The target is a NADAR family protein from a Chloroflexota bacterium, possibly a single domain of it. The binder, a nanobody, meets it at a largely helical site bordered by a short strand and loops. Every structure and outcome here comes from computation, and none has been tested at the bench.

Target sequence: METTIYEFQGLYRYLSNFYPLRFPITDEYGISYPTVEHAFQAAKTLDRGRRADISNRKTPSEAKKLGRTLSLRPDWEDVKVELMYGFLTQKFVLNEDLRIKLCATGSAQLIEGNTWGDRFWGICNGTGLNILGECLMAIREGFRYGTTRRRYSREDLRLSK

Starting nanobody: QVQLVESGGGLVQAGGSLRLSCAASERLPFVLAMGWFRQAPGKEREFVAAIRWISDKTDYADSVKGRFTISRDNNKNTISLQMNSLKPEDTAVYYCAALTLRFSPGDPSAYDHWGQGTQVTVSS

Folding the sequences together gives this model.
């Protein structure tokens, strides 16, 4: 297995926030999203109607474009990492095939490499915080403890409802 | 079933210090934050402090800022609360709590794991 995965393309496309989810994820209002990108963009606002609009975009690119037009909730910069982590947790808990692939990366470093200058969530031209990769590695680690003792379920994460 | 277990409570004179600790009986699978709440007799449970697992940011109630410090163990799922310059108003049962899905650190209903509590009594 590789010691570092440098981008979420090809064989690793399933690590991308744009990857379509067989089992959708939800927000606190119960609105369902077909990708992490939809959920993340919708979370920029507390307005249920605007979230529904974003959830109804057919592609994550359209969701991102609509998300850029939002008036941001006042605490957005303070909470965006924790919101991303929660959505990513749902993604891999609810989508077993993706969970198996994530766990199969073992202890490899996961880097969201990009060419569009995102140095907060990923790395561009060798620099960045790679917060998306850090979230994914933390989620992978959470499954390691469960797979050695018991299988995780929706009840373990209060997602069964 | 994961249990959170607090330790370090007790009786202390005003102006003194205590250190609370909280450990999980088993490793929690996914943690967004862990924190402390307190409840004095006849009052509602109130937020004290939280530490976020991914960003390492800390959140404090205004009444404890500058006096209390929350920290976590590098092994994850274990936190401590250093309480300095204690006042009689800090007297309460202190509860450790963890949230794993929906991030709202000041809202007790968002926390899905709770300890049984430890008594802190600050005498005047």
């Amino acid at each position: 297995m590789e010691t570092t995965i440098y981008e979420f393309q090809g064989l690793y496309r399933y690590l991308s926030n744009f990857y379509p989810l067989r089992f959708p994820i939800t927000d606190e209002y119960g609105i369902s999203y077909p990708t992490v990108e939809h959920a993340f963009q919708a979370a920029k606002t507390l307005d249920r109607g605007r979230r529904a609009d974003i959830s109804n975009r057919k592609t994550p690119s359209e969701a991102k474009k609509l998300g850029r037009t939002l008036s941001l909730r006042p605490d957005w910069e303070d909470v965006k990492v924790e919101l991303m982590y929660g959505f990513l947790t749902q993604k891999f808990v609810l989508n077993e095939d993706l969970r198996i692939k994530l766990c199969a990366t073992g202890s490899a470093q996961l880097i969201e490499g990009n060419t569009w200058g995102d140095r907060f969530w990923g790395i561009c031209n060798g620099t960045g915080l790679n917060i998306l990769g850090e979230c994914l590695m933390a989620i992978r680690e959470g499954f390691r403890y469960g797979t050695t003792r018991r299988r995780y379920s929706r009840e373990d994460l209060r997602l069964s409802k | 079933q994961v249990q959170l277990v607090e330790s370090g409570g007790g009786l202390v004179q005003a102006g003194g210090s205590l250190r609370l600790s909280c450990a999980a009986s088993e490793r929690l699978p996914f943690v967004l934050a862990m924190g402390w709440f307190r409840q004095a007799p006849g009052k509602e449970r109130e937020f004290v402090a939280a530490i976020r697992w991914i960003s390492d940011k800390t959140d404090y109630a205004d009444s404890v800022k500058g006096r209390f410090t929350i920290s976590r163990d590098n092994n994850k799922n274990t936190i401590s609360l250093q309480m300095n310059s204690l006042k009689p108003e800090d007297t309460a049962v202190y509860y450790c709590a963890a949230l794993t899905l929906r991030f709202s650190p000041g809202d007790p209903s968002a926390y899905d794991h709770w300890g049984q509590g430890t008594q802190v009594t600050v005498s005047s």

Residues are numbered sequentially along each chain, not by an antibody scheme. All mutations are in the binder, and each candidate is built from and compared with the incumbent, the best design so far.

What does R27F do in CDR1? It is predicted to be neutral. Binder Arg27 lies against target Tyr145 and hydrogen-bonds to it. Phenylalanine gives up the bond but keeps the contact and adds target Gly142, apparently an even trade. The starting design remains the incumbent.

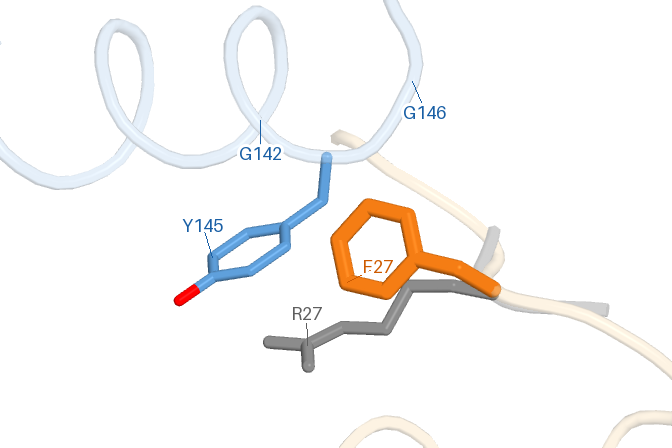
R27F near target Gly142 and Tyr145, with the old side chain gray, the new one orange and target residues blue. Only one of the repeated predictions is pictured each time, with dashes for its possible hydrogen bonds; a bond that most other predictions lack is treated as absent in the text.

How do R27W, I54N and F103N fare together? The combination is computed to be strongly unfavorable, and the candidate cannot be placed reliably. In the incumbent, binder Ile54 of CDR2 rests against target Val81 and Tyr85, and Phe103 of CDR3 against target Val79 and Glu82. Polar asparagines may serve these surfaces poorly, but no mutation can be blamed individually.

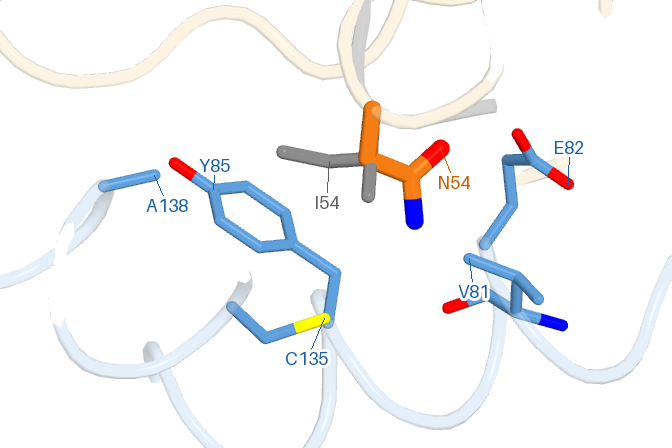
I54N overlaid on the incumbent's pose, near target Val81, Glu82 and Tyr85.

What about S55N alone, in CDR2? The prediction is strongly deleterious, with no dependable binding geometry. Binder Ser55 hydrogen-bonds to target Glu82. Asparagine can donate a hydrogen bond too, but its longer reach may not suit a space fitted to a hydroxyl.

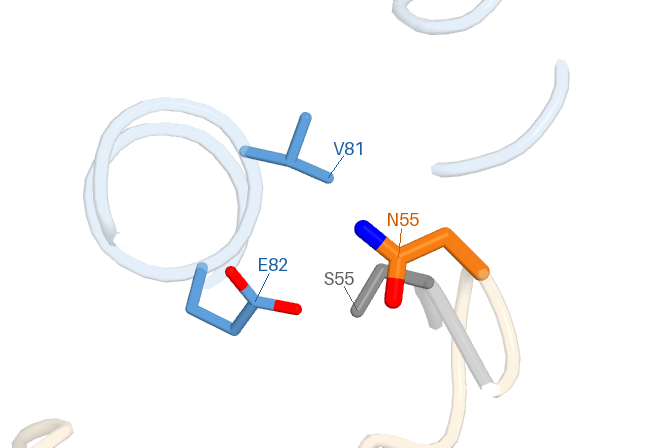
S55N beside target Val81 and Glu82.

What follows from Y111Q in CDR3? It is computed to be highly unfavorable, leaving the placement uncertain. Binder Tyr111 has no consistent contact with the target, so the interface offers no explanation. The ring might instead support the loop's shape.

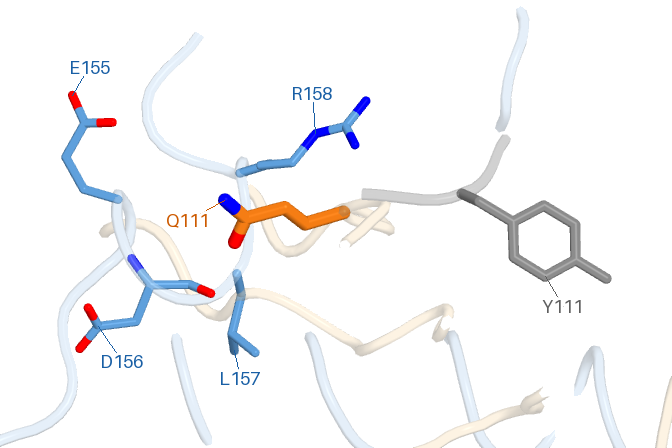
Y111Q overlaid on the incumbent's pose, near target Asp156, Leu157 and Arg158.

How does L101A affect the design? This CDR3 mutation is predicted to be neutral and is not kept. Binder Leu101 only grazes target Leu157 and Arg158, while alanine grazes target Gly86 and Leu157. The leucine seems to have little to lose.

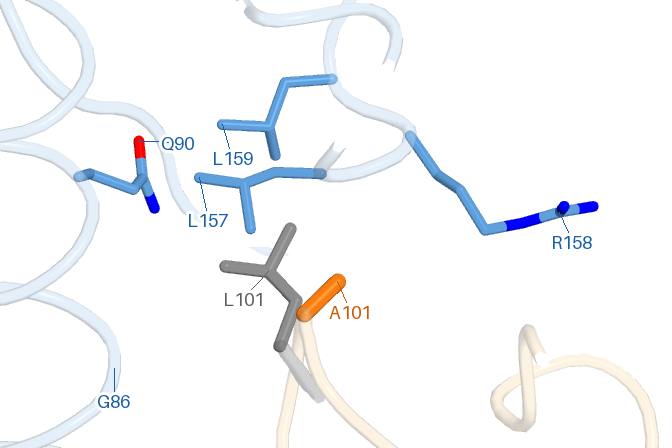
L101A near target Gly86, Leu157 and Arg158.

What happens with K57F, S109T and Y111P? Together they are predicted to be severely deleterious, and no trustworthy pose emerges. Binder Lys57 in CDR2 forms a salt bridge with target Asp78 and hydrogen-bonds to its backbone, which a phenyl ring cannot do. Binder Ser109 merely brushes target Arg158. Losing the lysine is a plausible cause, but so is again replacing Tyr111.

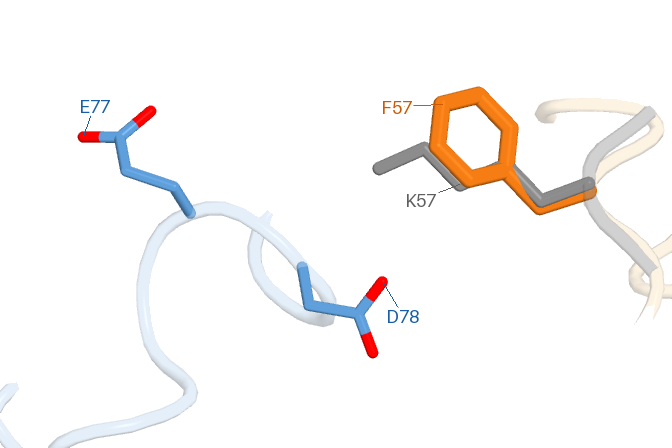
K57F overlaid on the incumbent's pose, beside target Glu77 and Asp78.

What does the charge reversal R27D bring? Its computed effect is neutral, and the incumbent stands. Aspartate still lies against target Tyr145, without the hydrogen bond, and binder Arg102 gains a bond to target Thr26. Position 27 appears indifferent to charge.

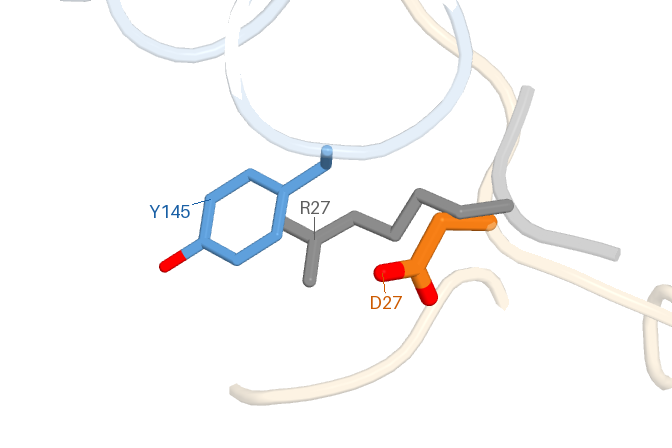
R27D beside target Tyr145.

And D112P in CDR3? It is predicted to be neutral and is set aside. Binder Asp112 forms a salt bridge with target Arg158, whereas proline makes no lasting contact. That bridge seems to be worth little, as is common for ion pairs exposed to water.

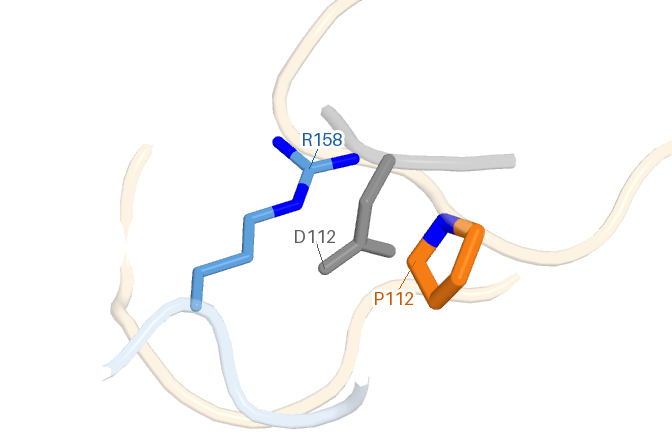
D112P near target Arg158.

What is the result of F103I? The mutation is computed to be strongly unfavorable, and the nanobody has no well-defined position. Binder Phe103 covers target Val79 and Glu82. Isoleucine is also hydrophobic, so the ring's size or flat shape probably matters.

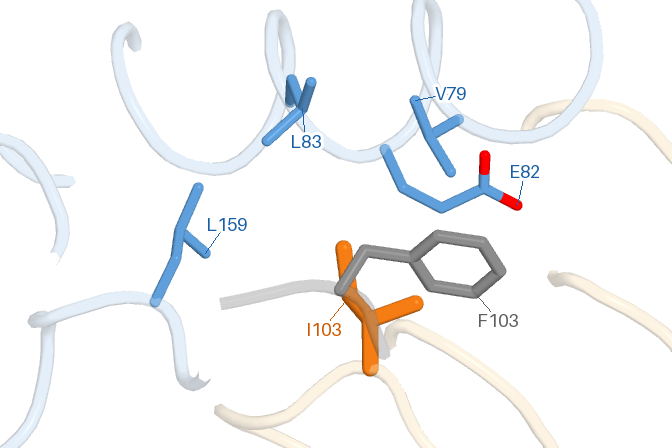
F103I among target Val79, Glu82, Leu83 and Leu159.

How do L32M, L101V and Y111D act in combination? They are predicted to be deleterious. In CDR1, Met32 keeps leucine's contacts with target Glu82 and Tyr85. Binder Val101 meets target Tyr85 and Thr89, while Asp111 stays clear of the interface. The nanobody shifts and gains some contacts, but Arg52 loses its salt bridge to target Asp78, Lys57 its backbone bond there, and Phe103 its contact with target Val79. These losses may outweigh the gains, though the responsible mutation is unknown.

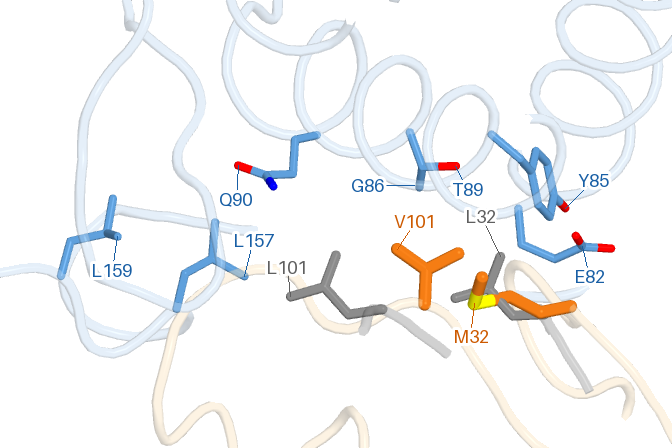
L101V and L32M near target Glu82, Tyr85 and Thr89.

What comes of S55T, L101W and S109T? The set is computed to be favorable and becomes the incumbent. Binder Thr55 preserves the hydrogen bond to target Glu82 and, with its extra methyl, also nestles against that residue and Val81. Where leucine made glancing contact, Trp101 lies against target Thr89, Val93 and Leu157. Binder Thr109 has no steady partner. The pose adjusts, bringing binder Leu32 to target Gly86 and Arg102 into a bond with target Thr26. Fuller nonpolar contact is the likely benefit, but the mutations share the credit.

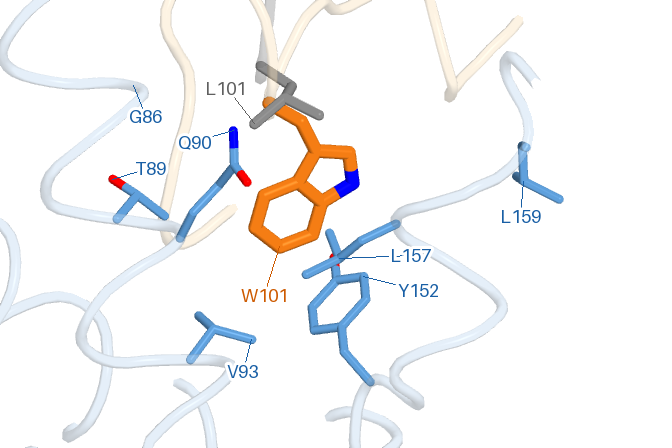
L101W among target Thr89, Val93 and Leu157.

What does I54K do to this incumbent? It is predicted to be strongly deleterious. Lysine touches target Tyr85 as isoleucine does, but the nanobody moves. Binder Thr55 loses its packing with target Val81 and Glu82, and Arg102 its contact with target Glu28. A long, charged side chain probably fits this nonpolar spot badly, despite the acidic residues nearby.

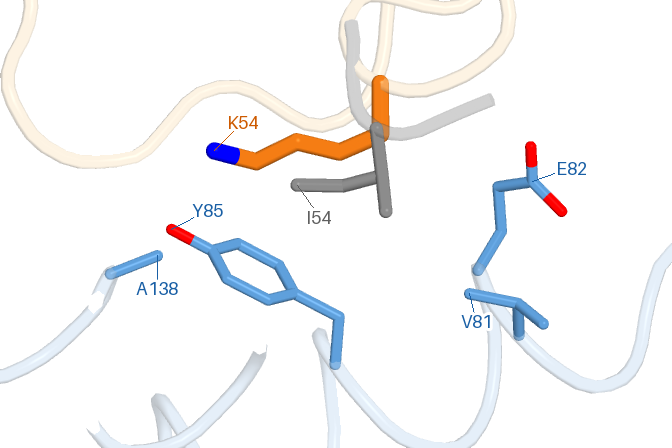
I54K near target Val81, Glu82 and Tyr85.

How does a candidate with V31F, R52Q and W101L perform? The computed outcome is highly unfavorable. Binder Phe31 in CDR1, like valine, only skims the target. Binder Gln52 keeps arginine's bond to the backbone of target Asp78 but cannot form its salt bridges to Asp78 and Glu82. Binder Leu101 touches target Leu157 and Leu159, giving up Thr89 and Val93. As the pose moves, binder Thr55 also loses target Glu82. Both the lost charge and the lost ring could contribute.

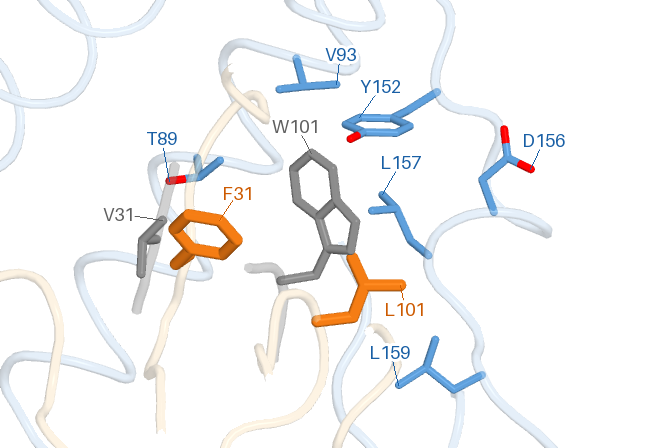
W101L and V31F, with target Thr89, Val93 and Leu157 drawn.

What is the effect of R102Y in CDR3? It is predicted to be beneficial and is carried forward. Like arginine, tyrosine hydrogen-bonds to target Thr26 and lies along Asp27 and Glu28. It trades a bond to the backbone of target Asp27 for one to target Arg154, though that bond is absent from the later model. A rigid ring with a polar tip may fit this edge better than a flexible cation.

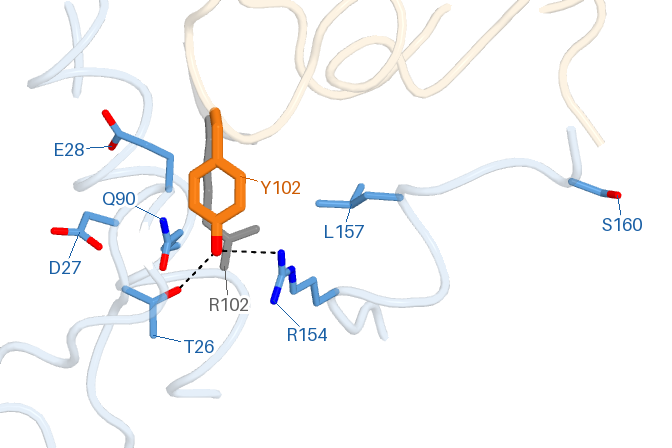
R102Y beside target Thr26, Asp27, Glu28 and Arg154.

What about the reversion T109S? It is computed to be neutral, so the incumbent keeps Thr109. Neither side chain holds a contact with the target. This suggests that the earlier three-mutation gain came from Thr55, Trp101 or both.

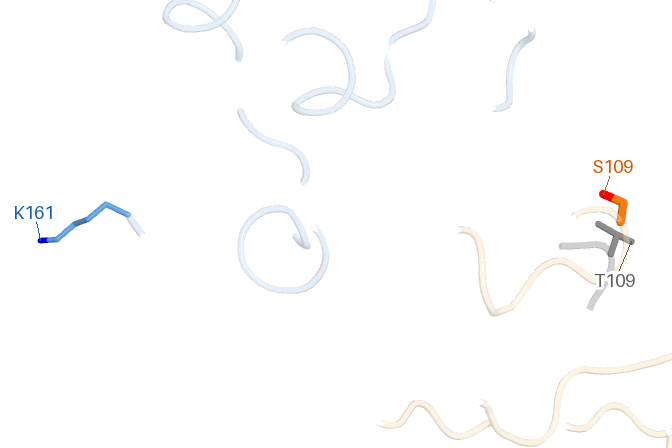
T109S near target Lys161.

How does A110R in CDR3 fare? The mutation is computed to be favorable and joins the incumbent. Binder Ala110 makes no regular contact, whereas arginine reaches target Glu28, lying against it and hydrogen-bonding to its backbone. The extra reach probably explains the gain, since no salt bridge is modelled.

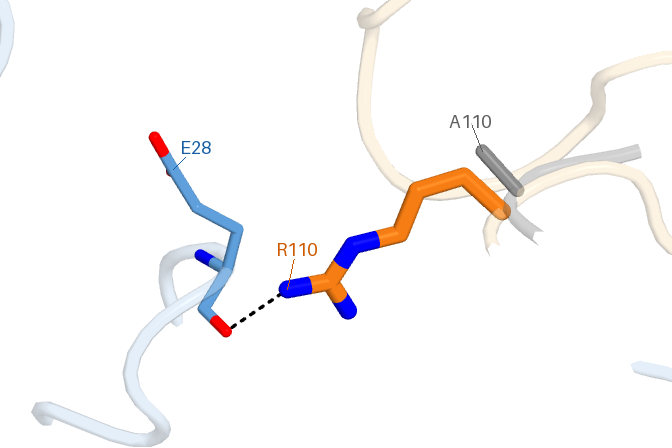
A110R beside target Glu28.

The best design carries S55T, L101W, R102Y, S109T and A110R. It is predicted to be far better than the start, with a confidently modelled interface.

Its sequence: QVQLVESGGGLVQAGGSLRLSCAASERLPFVLAMGWFRQAPGKEREFVAAIRWITDKTDYADSVKGRFTISRDNNKNTISLQMNSLKPEDTAVYYCAALTWYFSPGDPTRYDHWGQGTQVTVSS

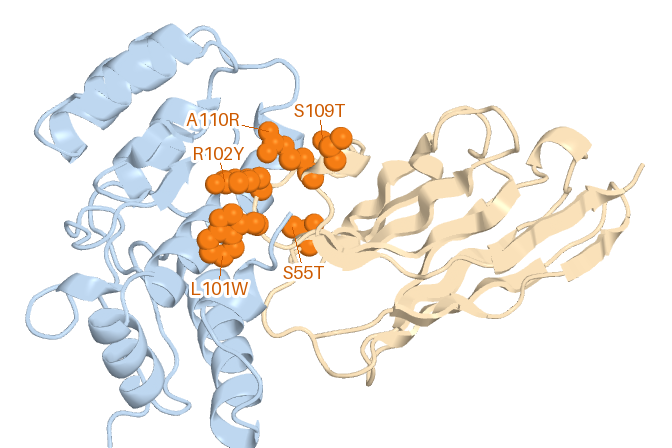
The final complex, with the target pale blue, the binder pale orange and side chains that differ from the start as orange spheres.

Against this target, the predictions favor a binder that pairs with its acidic residues and covers the nonpolar surface beside them. Binder Arg52 and Lys57 supply positive charge to target Asp78, with Arg52 also engaging Glu82, although neither is tested alone. Close by, the models prefer a nonpolar side chain at binder position 54, a small hydroxyl at 55 and an aromatic ring at 103.

Binder Phe30, never mutated, sits among target Thr89, Val93, Ile139 and Phe143. Binder Trp101 adds a large ring that ends up against target Gln90, Val93, Leu94 and Arg158. Along target Thr26 to Glu28, the predictions favor tyrosine at binder position 102 and arginine at 110.

Binder positions 27, 109 and 112 tolerate the single mutations tried. The predictions argue against lysine at 54, asparagine at 55, isoleucine at 103 and replacing Tyr111, even though that residue has no steady contact with the target.